Researcher: The starting design is a 72-residue minibinder against a helix-turn-helix protein from Actinomycetes.

Target: MGWRSSDARRLGKTLRELRNDRGMSQEDLAHASGLTKNQMSLLERGRGSGPIATAGASNPRMETLAGIADALGMSMSELLAKADL

Starting binder: DAAQVKALGFTEAEIKAEMRVFIDLLFEKGVPFPGVKNRDDYQWGEIMRAFLRNFYERVKKGLKPLTEIANQ

The two are predicted to dock like this:
């Protein structure tokens, strides 16, 4: 078990579902998490930032995940459980 | 590595449960782990590797899984 592109996409899908459950737009979650809308969009699609040729799968820092979890009213362990991670 | 932990007889589900406890202890409870510094600066893949190293070493030493400890 490592970090694969399928894992990144699963996390992204889970984030989208969780924000929709809370009536949040992509911009709402981005703002609450300290991210730009574009950064949130990439994360929800499992994509890394930067040029497509070098970006690869998203690989967020723990600070970023903690901020997102906080914005959703969850612990990181709860977020991971929801994403089956 | 995850393959090494699976070779010791743990299922993916068990490893994920241990990972979640590791994250909870590290970030929610502030519990230090050997070789883990600047916890917020780690990328997801890096923290996964740190978790697997810690888990492997605990099993090798015959220590209890973190899931058994987390119910305190």
């Amino acid at each position: 078990m490592g970090w694969r592109s399928s894992d990144a996409r699963r996390l992204g899908k889970t984030l989208r579902e969780l924000r929709n459950d809370r009536g949040m737009s992509q911009e709402d979650l981005a703002h609450a998490s300290g991210l730009t809308k574009n950064q949130m969009s990439l994360l929800e699609r499992g994509r890394g930032s930067g040029p497509i040729a070098t970006a690869g799968a998203s690989n967020p820092r723990m600070e970023t995940l903690a901020g997102i979890a906080d914005a959703l009213g969850m612990s990181m362990s709860e977020l991971l459980a929801k994403a089956d991670l | 590595d995850a393959a090494q932990v699976k070779a010791l007889g743990f299922t993916e589900a068990e490893i994920k449960a241990e990972m979640r406890v590791f994250i909870d202890l590290l970030f929610e409870k502030g519990v230090p782990f050997p070789g883990v510094k600047n916890r917020d600066d780690y990328q997801w893949g890096e923290i996964m590797r740190a978790f697997l190293r810690n888990f492997y070493e605990r099993v090798k030493k015959g220590l209890k899984p973190l899931t058994e400890i987390a119910n305190q």

How does it sit?

Modeller: The structures and outcomes here are all computed predictions, untested by experiment. The binder's helix 2 sets Lys16 against target Asp84, and Ile23 and Phe27 against a hydrophobic patch around target Met76. A loop then pairs its backbone with target Met62 and Glu63. Helix 3 begins beside target Asn59, resting Trp44 among hydrophobic side chains. This design is our reference until a step improves on it.

Researcher: The first step is Phe27Tyr+Glu28Asp+Asp40Glu+Asp41Met. In helix 2, Phe27 touches target Met62 and Met76, and Glu28 touches Ser75. Both loop aspartates lie by target Glu63. Keep or toss, binding-wise?

Modeller: Either; predicted binding is unaffected, so the reference stays. Tyr27 keeps the same partners, Asp28 hydrogen-bonds to the target backbone, and Glu40 and Met41 rest against target Glu63 and Arg61. Lost backbone bonds at the start of helix 3 may offset those gains.

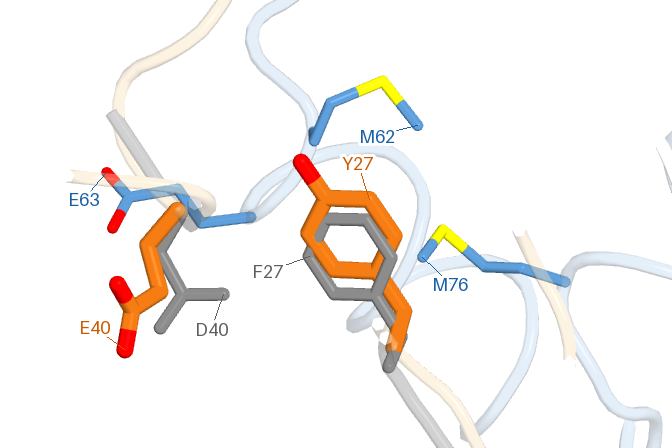
Asp40Glu and Phe27Tyr, with old side chains gray, new ones orange, and target Met62, Glu63 and Met76 blue. In every panel, a dashed line is a polar contact in that particular model; a bond that most other predictions lack is treated as absent in the text.

Researcher: Will Phe27His, changing the ring against those two target methionines, let the binder engage more strongly?

Modeller: No, about as strongly in the model. Histidine touches both, and binder Leu26 now reaches target Met62. The patch seems to tolerate a more polar ring.

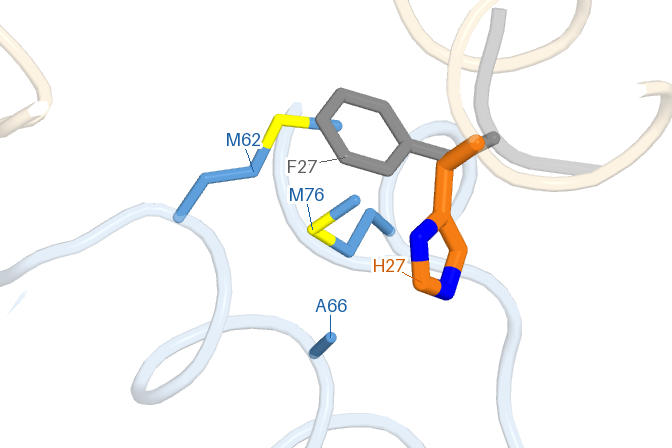
Phe27His beside target Met62, Ala66 and Met76.

Researcher: Ala2 in helix 1 touches target Met1, Arg20 in helix 2 meets Ala81 and Leu85, Asp41 sits near Glu63, and Ile47 in helix 3 touches Met62. Would Ala2Val+Arg20Glu+Asp41Ala+Ile47Val make the binder better?

Modeller: Probably not; it looks unchanged. Val47 still reaches target Met62, but the hydrogen bond to Leu85 goes and packing around Met1 loosens. Removing a negative charge near target Glu63 may compensate.

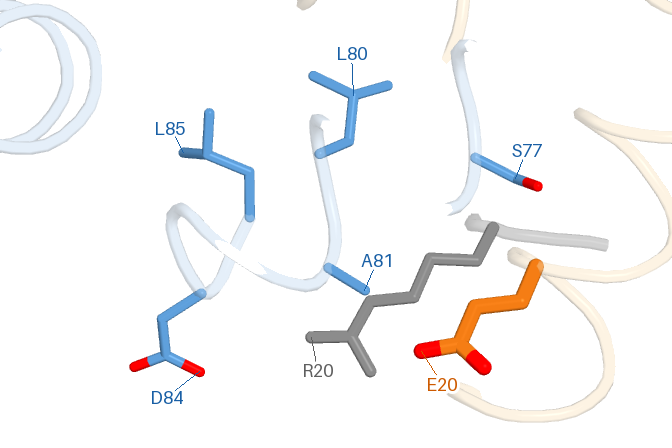
Arg20Glu with target Ser77, Leu80, Ala81, Asp84 and Leu85.

Researcher: Glu12 in helix 2 grazes target Met1, and the loop's Gln43 hydrogen-bonds to the backbone of target Asn59. Could Glu12Asp+Gln43Phe boost affinity?

Modeller: No, predicted binding stays level. Asp12 settles against target Met1, while Phe43 trades the hydrogen bond for packing across Asn59 and Arg61, perhaps an even exchange.

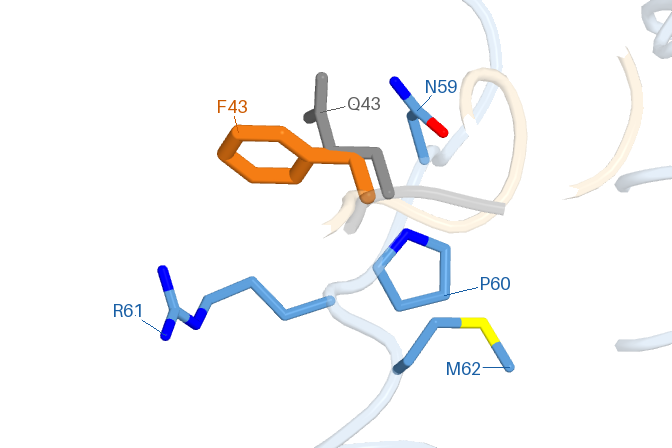
Gln43Phe beside target Asn59, Pro60, Arg61 and Met62.

Researcher: The loop's Asp40 pairs backbone to backbone with target Glu63. Asp40Tyr: keep or toss?

Modeller: Keep; predicted binding improves, and this becomes the reference. Tyr40 retains the backbone bond and lies against target Glu63 and Ala66. Its longer reach may help by covering surface that the short aspartate leaves open.

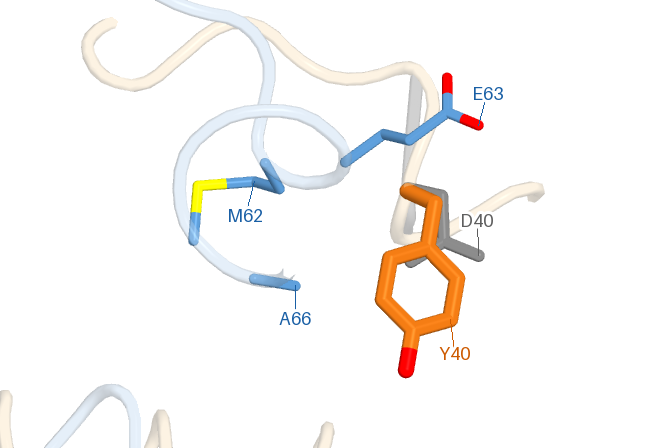
Asp40Tyr with target Met62, Glu63 and Ala66.

Researcher: Glu28 leans on target Ser75, and the loop's Tyr42 shares a backbone bond with target Met62. Will Glu28Ser+Tyr42Gln let the binder engage more strongly?

Modeller: No, about as strongly, by prediction. Ser28 makes no lasting contact, while Gln42 preserves the backbone bond, which apparently needs no aromatic side chain.

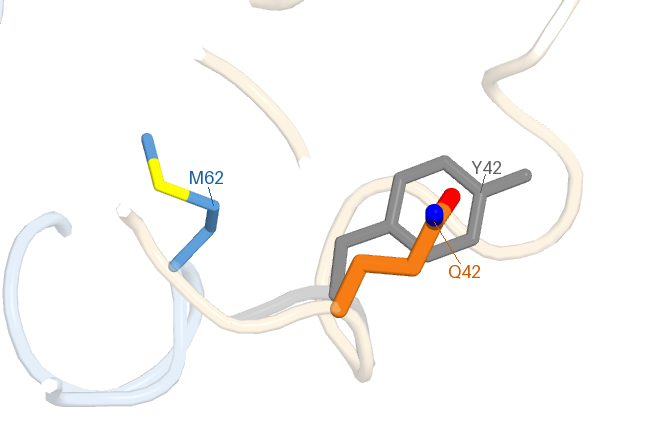
Tyr42Gln next to target Met62.

Researcher: In the current reference, Glu12 forms a salt bridge with target Arg4. Would Glu12Asp alone make the binder better?

Modeller: Probably not; the prediction looks unchanged. The shorter acid gives up the bridge and touches target Met1, suggesting that this charge pair is replaceable.

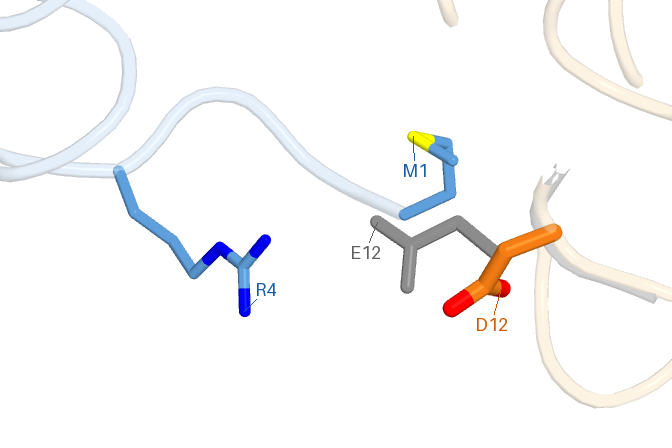
Glu12Asp with target Met1 and Arg4.

Researcher: The loop's Arg39 only brushes target Met62, and the backbone of Gly45 in helix 3 bonds to target Asn59. Could Arg39Pro+Gly45Ala boost affinity?

Modeller: Yes, it is predicted to boost binding, and both mutations enter the reference. The contacts stay the same, so they don't explain it. Proline restricts a loop and alanine favors a helix more than glycine does, so the bound shape may be steadier, though neither mutation can be credited alone.

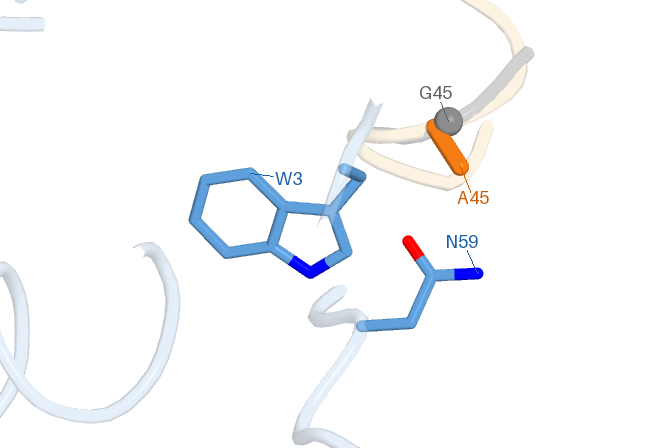
Gly45Ala beside target Trp3 and Asn59.

Researcher: Ala45 now holds that backbone bond to target Asn59. Ala45Glu: keep or toss?

Modeller: Either; computed binding is unaffected, so alanine stays. Glutamate adds packing against target Trp3 and Asn59 and another hydrogen bond to Asn59. The cost of partly shielding its charge from water may cancel the benefit.

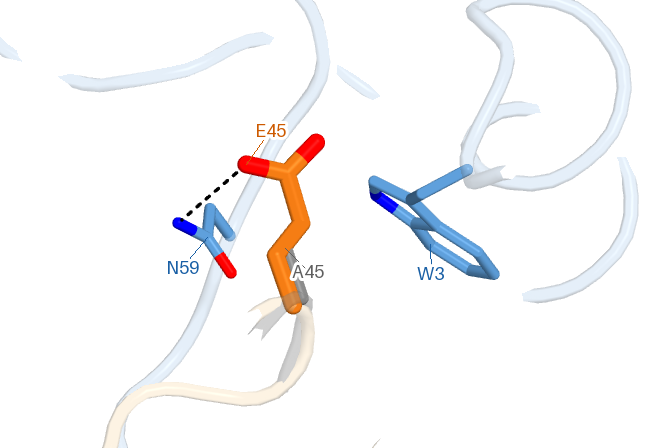
Ala45Glu beside target Trp3 and Asn59.

Researcher: Lys6 in helix 1 hardly reaches target Met1. Will Lys6Thr let the binder engage more strongly?

Modeller: No, about as strongly in the model. Thr6 has no consistent contact with the target, and there was probably little to lose.

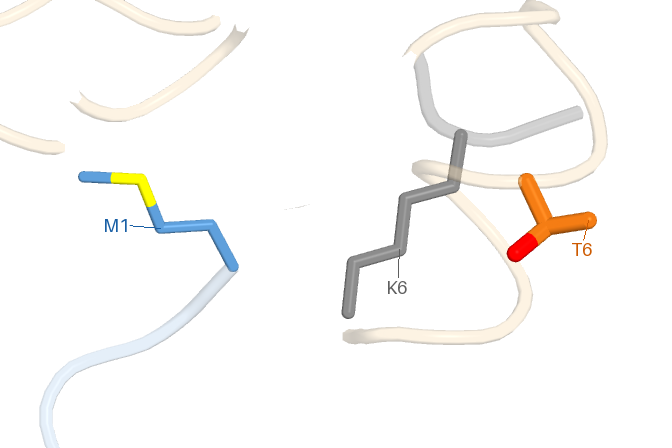
Lys6Thr with target Met1.

Researcher: Lys16 in helix 2 lies against target Met1, Asp84 and Leu85. It forms a salt bridge with Asp84 and bonds to its backbone, but also sits near the target's positive Arg10. Would Lys16Met make the binder better?

Modeller: Probably not; the prediction looks worse, so lysine stays. Methionine still touches target Met1 and Leu85 but loses Asp84, and binder Met48 slips off target Trp3. A positive charge by the target's acidic end seems worth more than relief from Arg10.

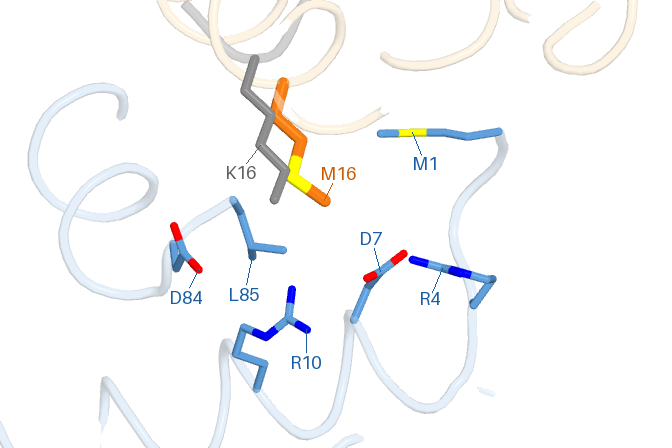
Lys16Met among target Met1, Arg10, Asp84 and Leu85.

Researcher: Next is Tyr40Glu+Gln43Thr+Trp44Val+Ala45Gln, spanning the loop and helix 3. Tyr40 covers target Glu63 and Ala66, Trp44 touches Trp3, Met62 and Leu80, and binder positions 43 to 45 all bond to target Asn59. Could this boost affinity?

Modeller: Yes, it likely boosts binding according to the model, and all four mutations carry forward. Val44 gives up target Leu80 but fits against Trp3, Pro60 and Met62. Thr43 hydrogen-bonds to target Asn59, Gln45 reaches Trp3, and Glu40 keeps Glu63 while releasing Ala66. Smaller residues at 43 and 44 may seat the helix more neatly against the target loop, but the mutations' separate contributions are unknown.

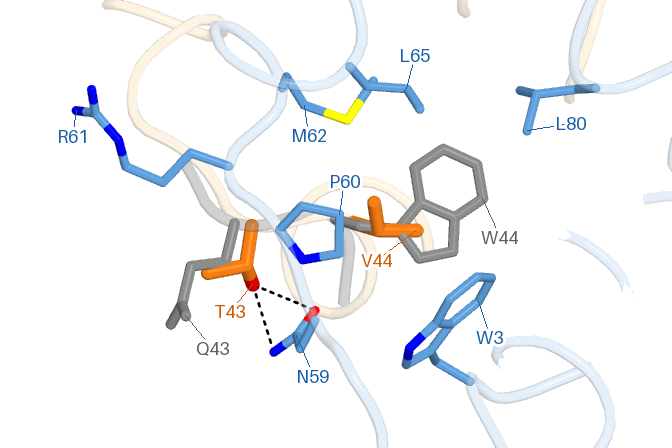
Trp44Val and Gln43Thr with target Trp3, Asn59, Pro60, Met62 and Leu80.

Researcher: The binder's loop residues Asp1 and Lys37 make no lasting contact, Glu28 touches target Ser75, and Pro39 skims target Met62. Asp1Met+Glu28Asn+Lys37Pro+Pro39Ala: keep or toss?

Modeller: Toss; predicted binding worsens. Asn28 leaves target Ser75, while binder Arg20 gains a salt bridge to target Asp84. That explains little, since Ser28 loses the same contact harmlessly. Moving the proline may disturb the loop's shape, though this step doesn't isolate that.

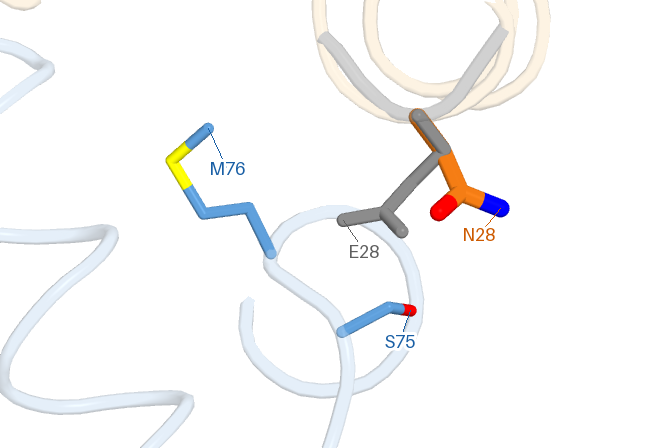
Glu28Asn near target Ser75 and Met76.

Researcher: Phe27 touches target Met62 and Met76, Glu28 meets Ser75, and Glu40 meets Glu63. Met48 in helix 3 spans target Met1, Gly2 and Trp3. Will Phe27Leu+Glu28Asp+Glu40Asp+Met48Leu let the binder engage more strongly?

Modeller: No, less strongly, by prediction. Leu27 and Asp40 keep their partners, and Asp28 adds hydrogen bonds to target Met76 and Ser77. However, Leu48 reaches only target Trp3, and binder Lys16 loses its packing against Asp84 and Leu85. A looser hold on the target's two ends could be responsible, as could losing the ring at 27.

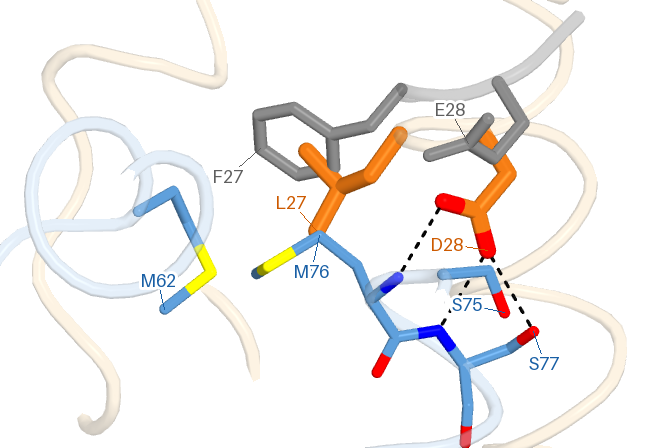
Glu28Asp and Phe27Leu with target Met62, Ser75, Met76 and Ser77.

Researcher: Ile15 in helix 2 touches target Met1, Lys16 bridges to Asp84, Glu28 meets Ser75, and Met48 covers the target's first residues. Could Ile15Phe+Lys16Met+Glu28Arg+Met48Val boost affinity?

Modeller: No, it is expected to reduce binding. Phe15 keeps target Met1, but Met16 holds only Leu85, Val48 only Gly2, and Arg28 scarcely meets Ser75. Lys16Met is unfavorable alone, so it probably contributes, and the shorter side chain at 48 may too.

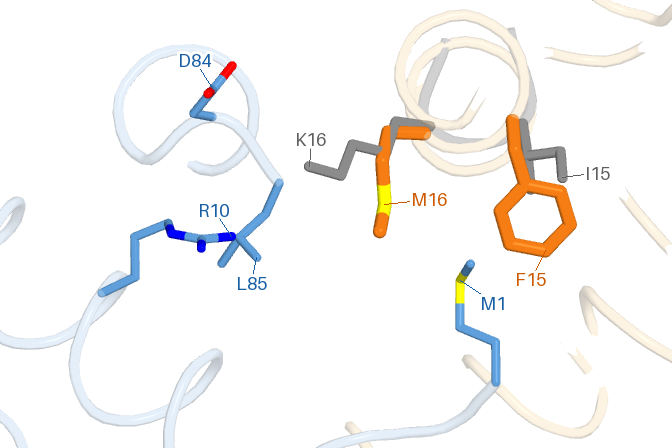
Lys16Met and Ile15Phe with target Met1, Arg10, Asp84 and Leu85.

Researcher: Would Lys16Arg, replacing that same partner of target Asp84, make the binder better?

Modeller: Probably not; it looks unchanged in the model. Arginine touches target Met1 and Leu85 and stays near Arg10, without the bonds to Asp84. Since methionine also loses those and fares worse, positive charge may matter more than the exact salt bridge.

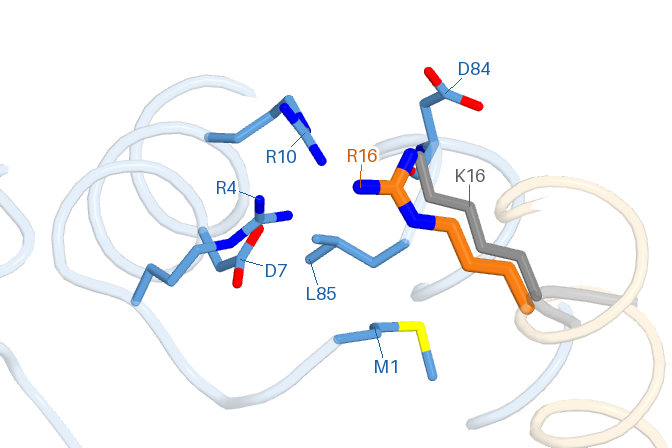
Lys16Arg among target Met1, Arg10, Asp84 and Leu85.

Researcher: Glu28 still rests on target Ser75. Glu28Ile: keep or toss?

Modeller: Either; modelled binding is unaffected, and the reference stands. Ile28 only grazes target Ser75, while binder Asp24 picks up a hydrogen bond to target Ser77. The side chain at 28 appears to contribute little.

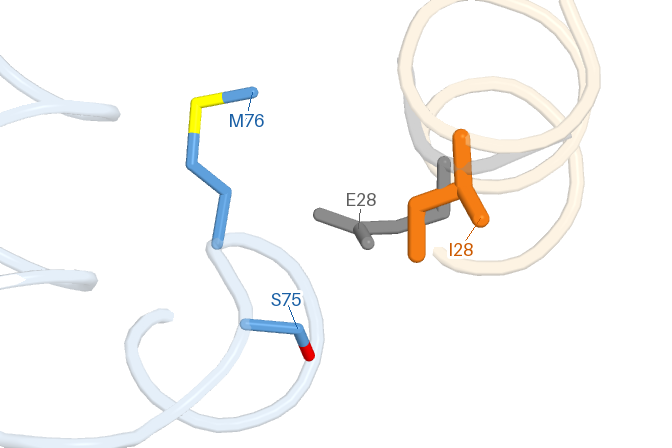
Glu28Ile near target Ser75 and Met76.

Researcher: Which design is best overall?

Modeller: The current reference, which differs from the start by Arg39Pro+Asp40Glu+Gln43Thr+Trp44Val+Gly45Gln. It is predicted to bind far better than the starting design, and its interface is modelled with confidence.

Final binder: DAAQVKALGFTEAEIKAEMRVFIDLLFEKGVPFPGVKNPEDYTVQEIMRAFLRNFYERVKKGLKPLTEIANQ

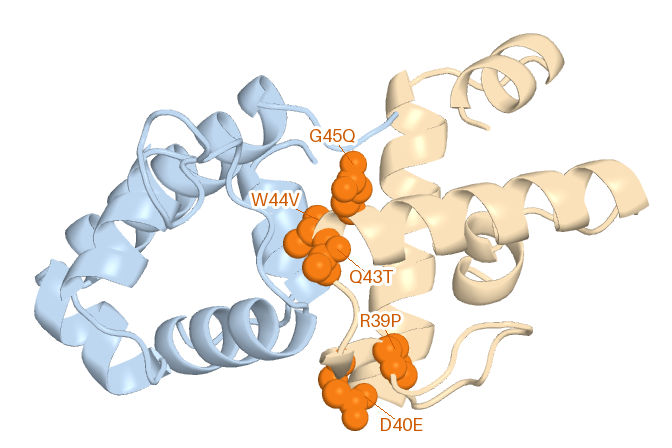
The final complex, with the target pale blue, the binder pale orange, and side chains that differ from the start as orange spheres.

Researcher: What does this target want from a binder?

Modeller: The predictions favor a loop and helix start that fit closely along target Asn59 to Glu63, largely through backbone hydrogen bonds. All the gains come from binder positions 39 to 45. The favored combination has proline at 39, something longer than aspartate at 40, a small polar residue at 43, a compact hydrophobic one at 44 and a helix-friendly one at 45, although most of these are judged only in groups.

Elsewhere on the binder, they favor a positive residue at 16, near target Asp84. More tentatively, they favor an aromatic ring at 27, against target Met62 and Met76, and a long, flexible methionine at 48, across target Met1 to Trp3. Binder positions 6, 12, 28 and 42 tolerate change. The predictions argue against neutralizing position 16, and suggest caution about shortening 48, moving the loop's proline, or assuming that an extra hydrogen bond means tighter binding.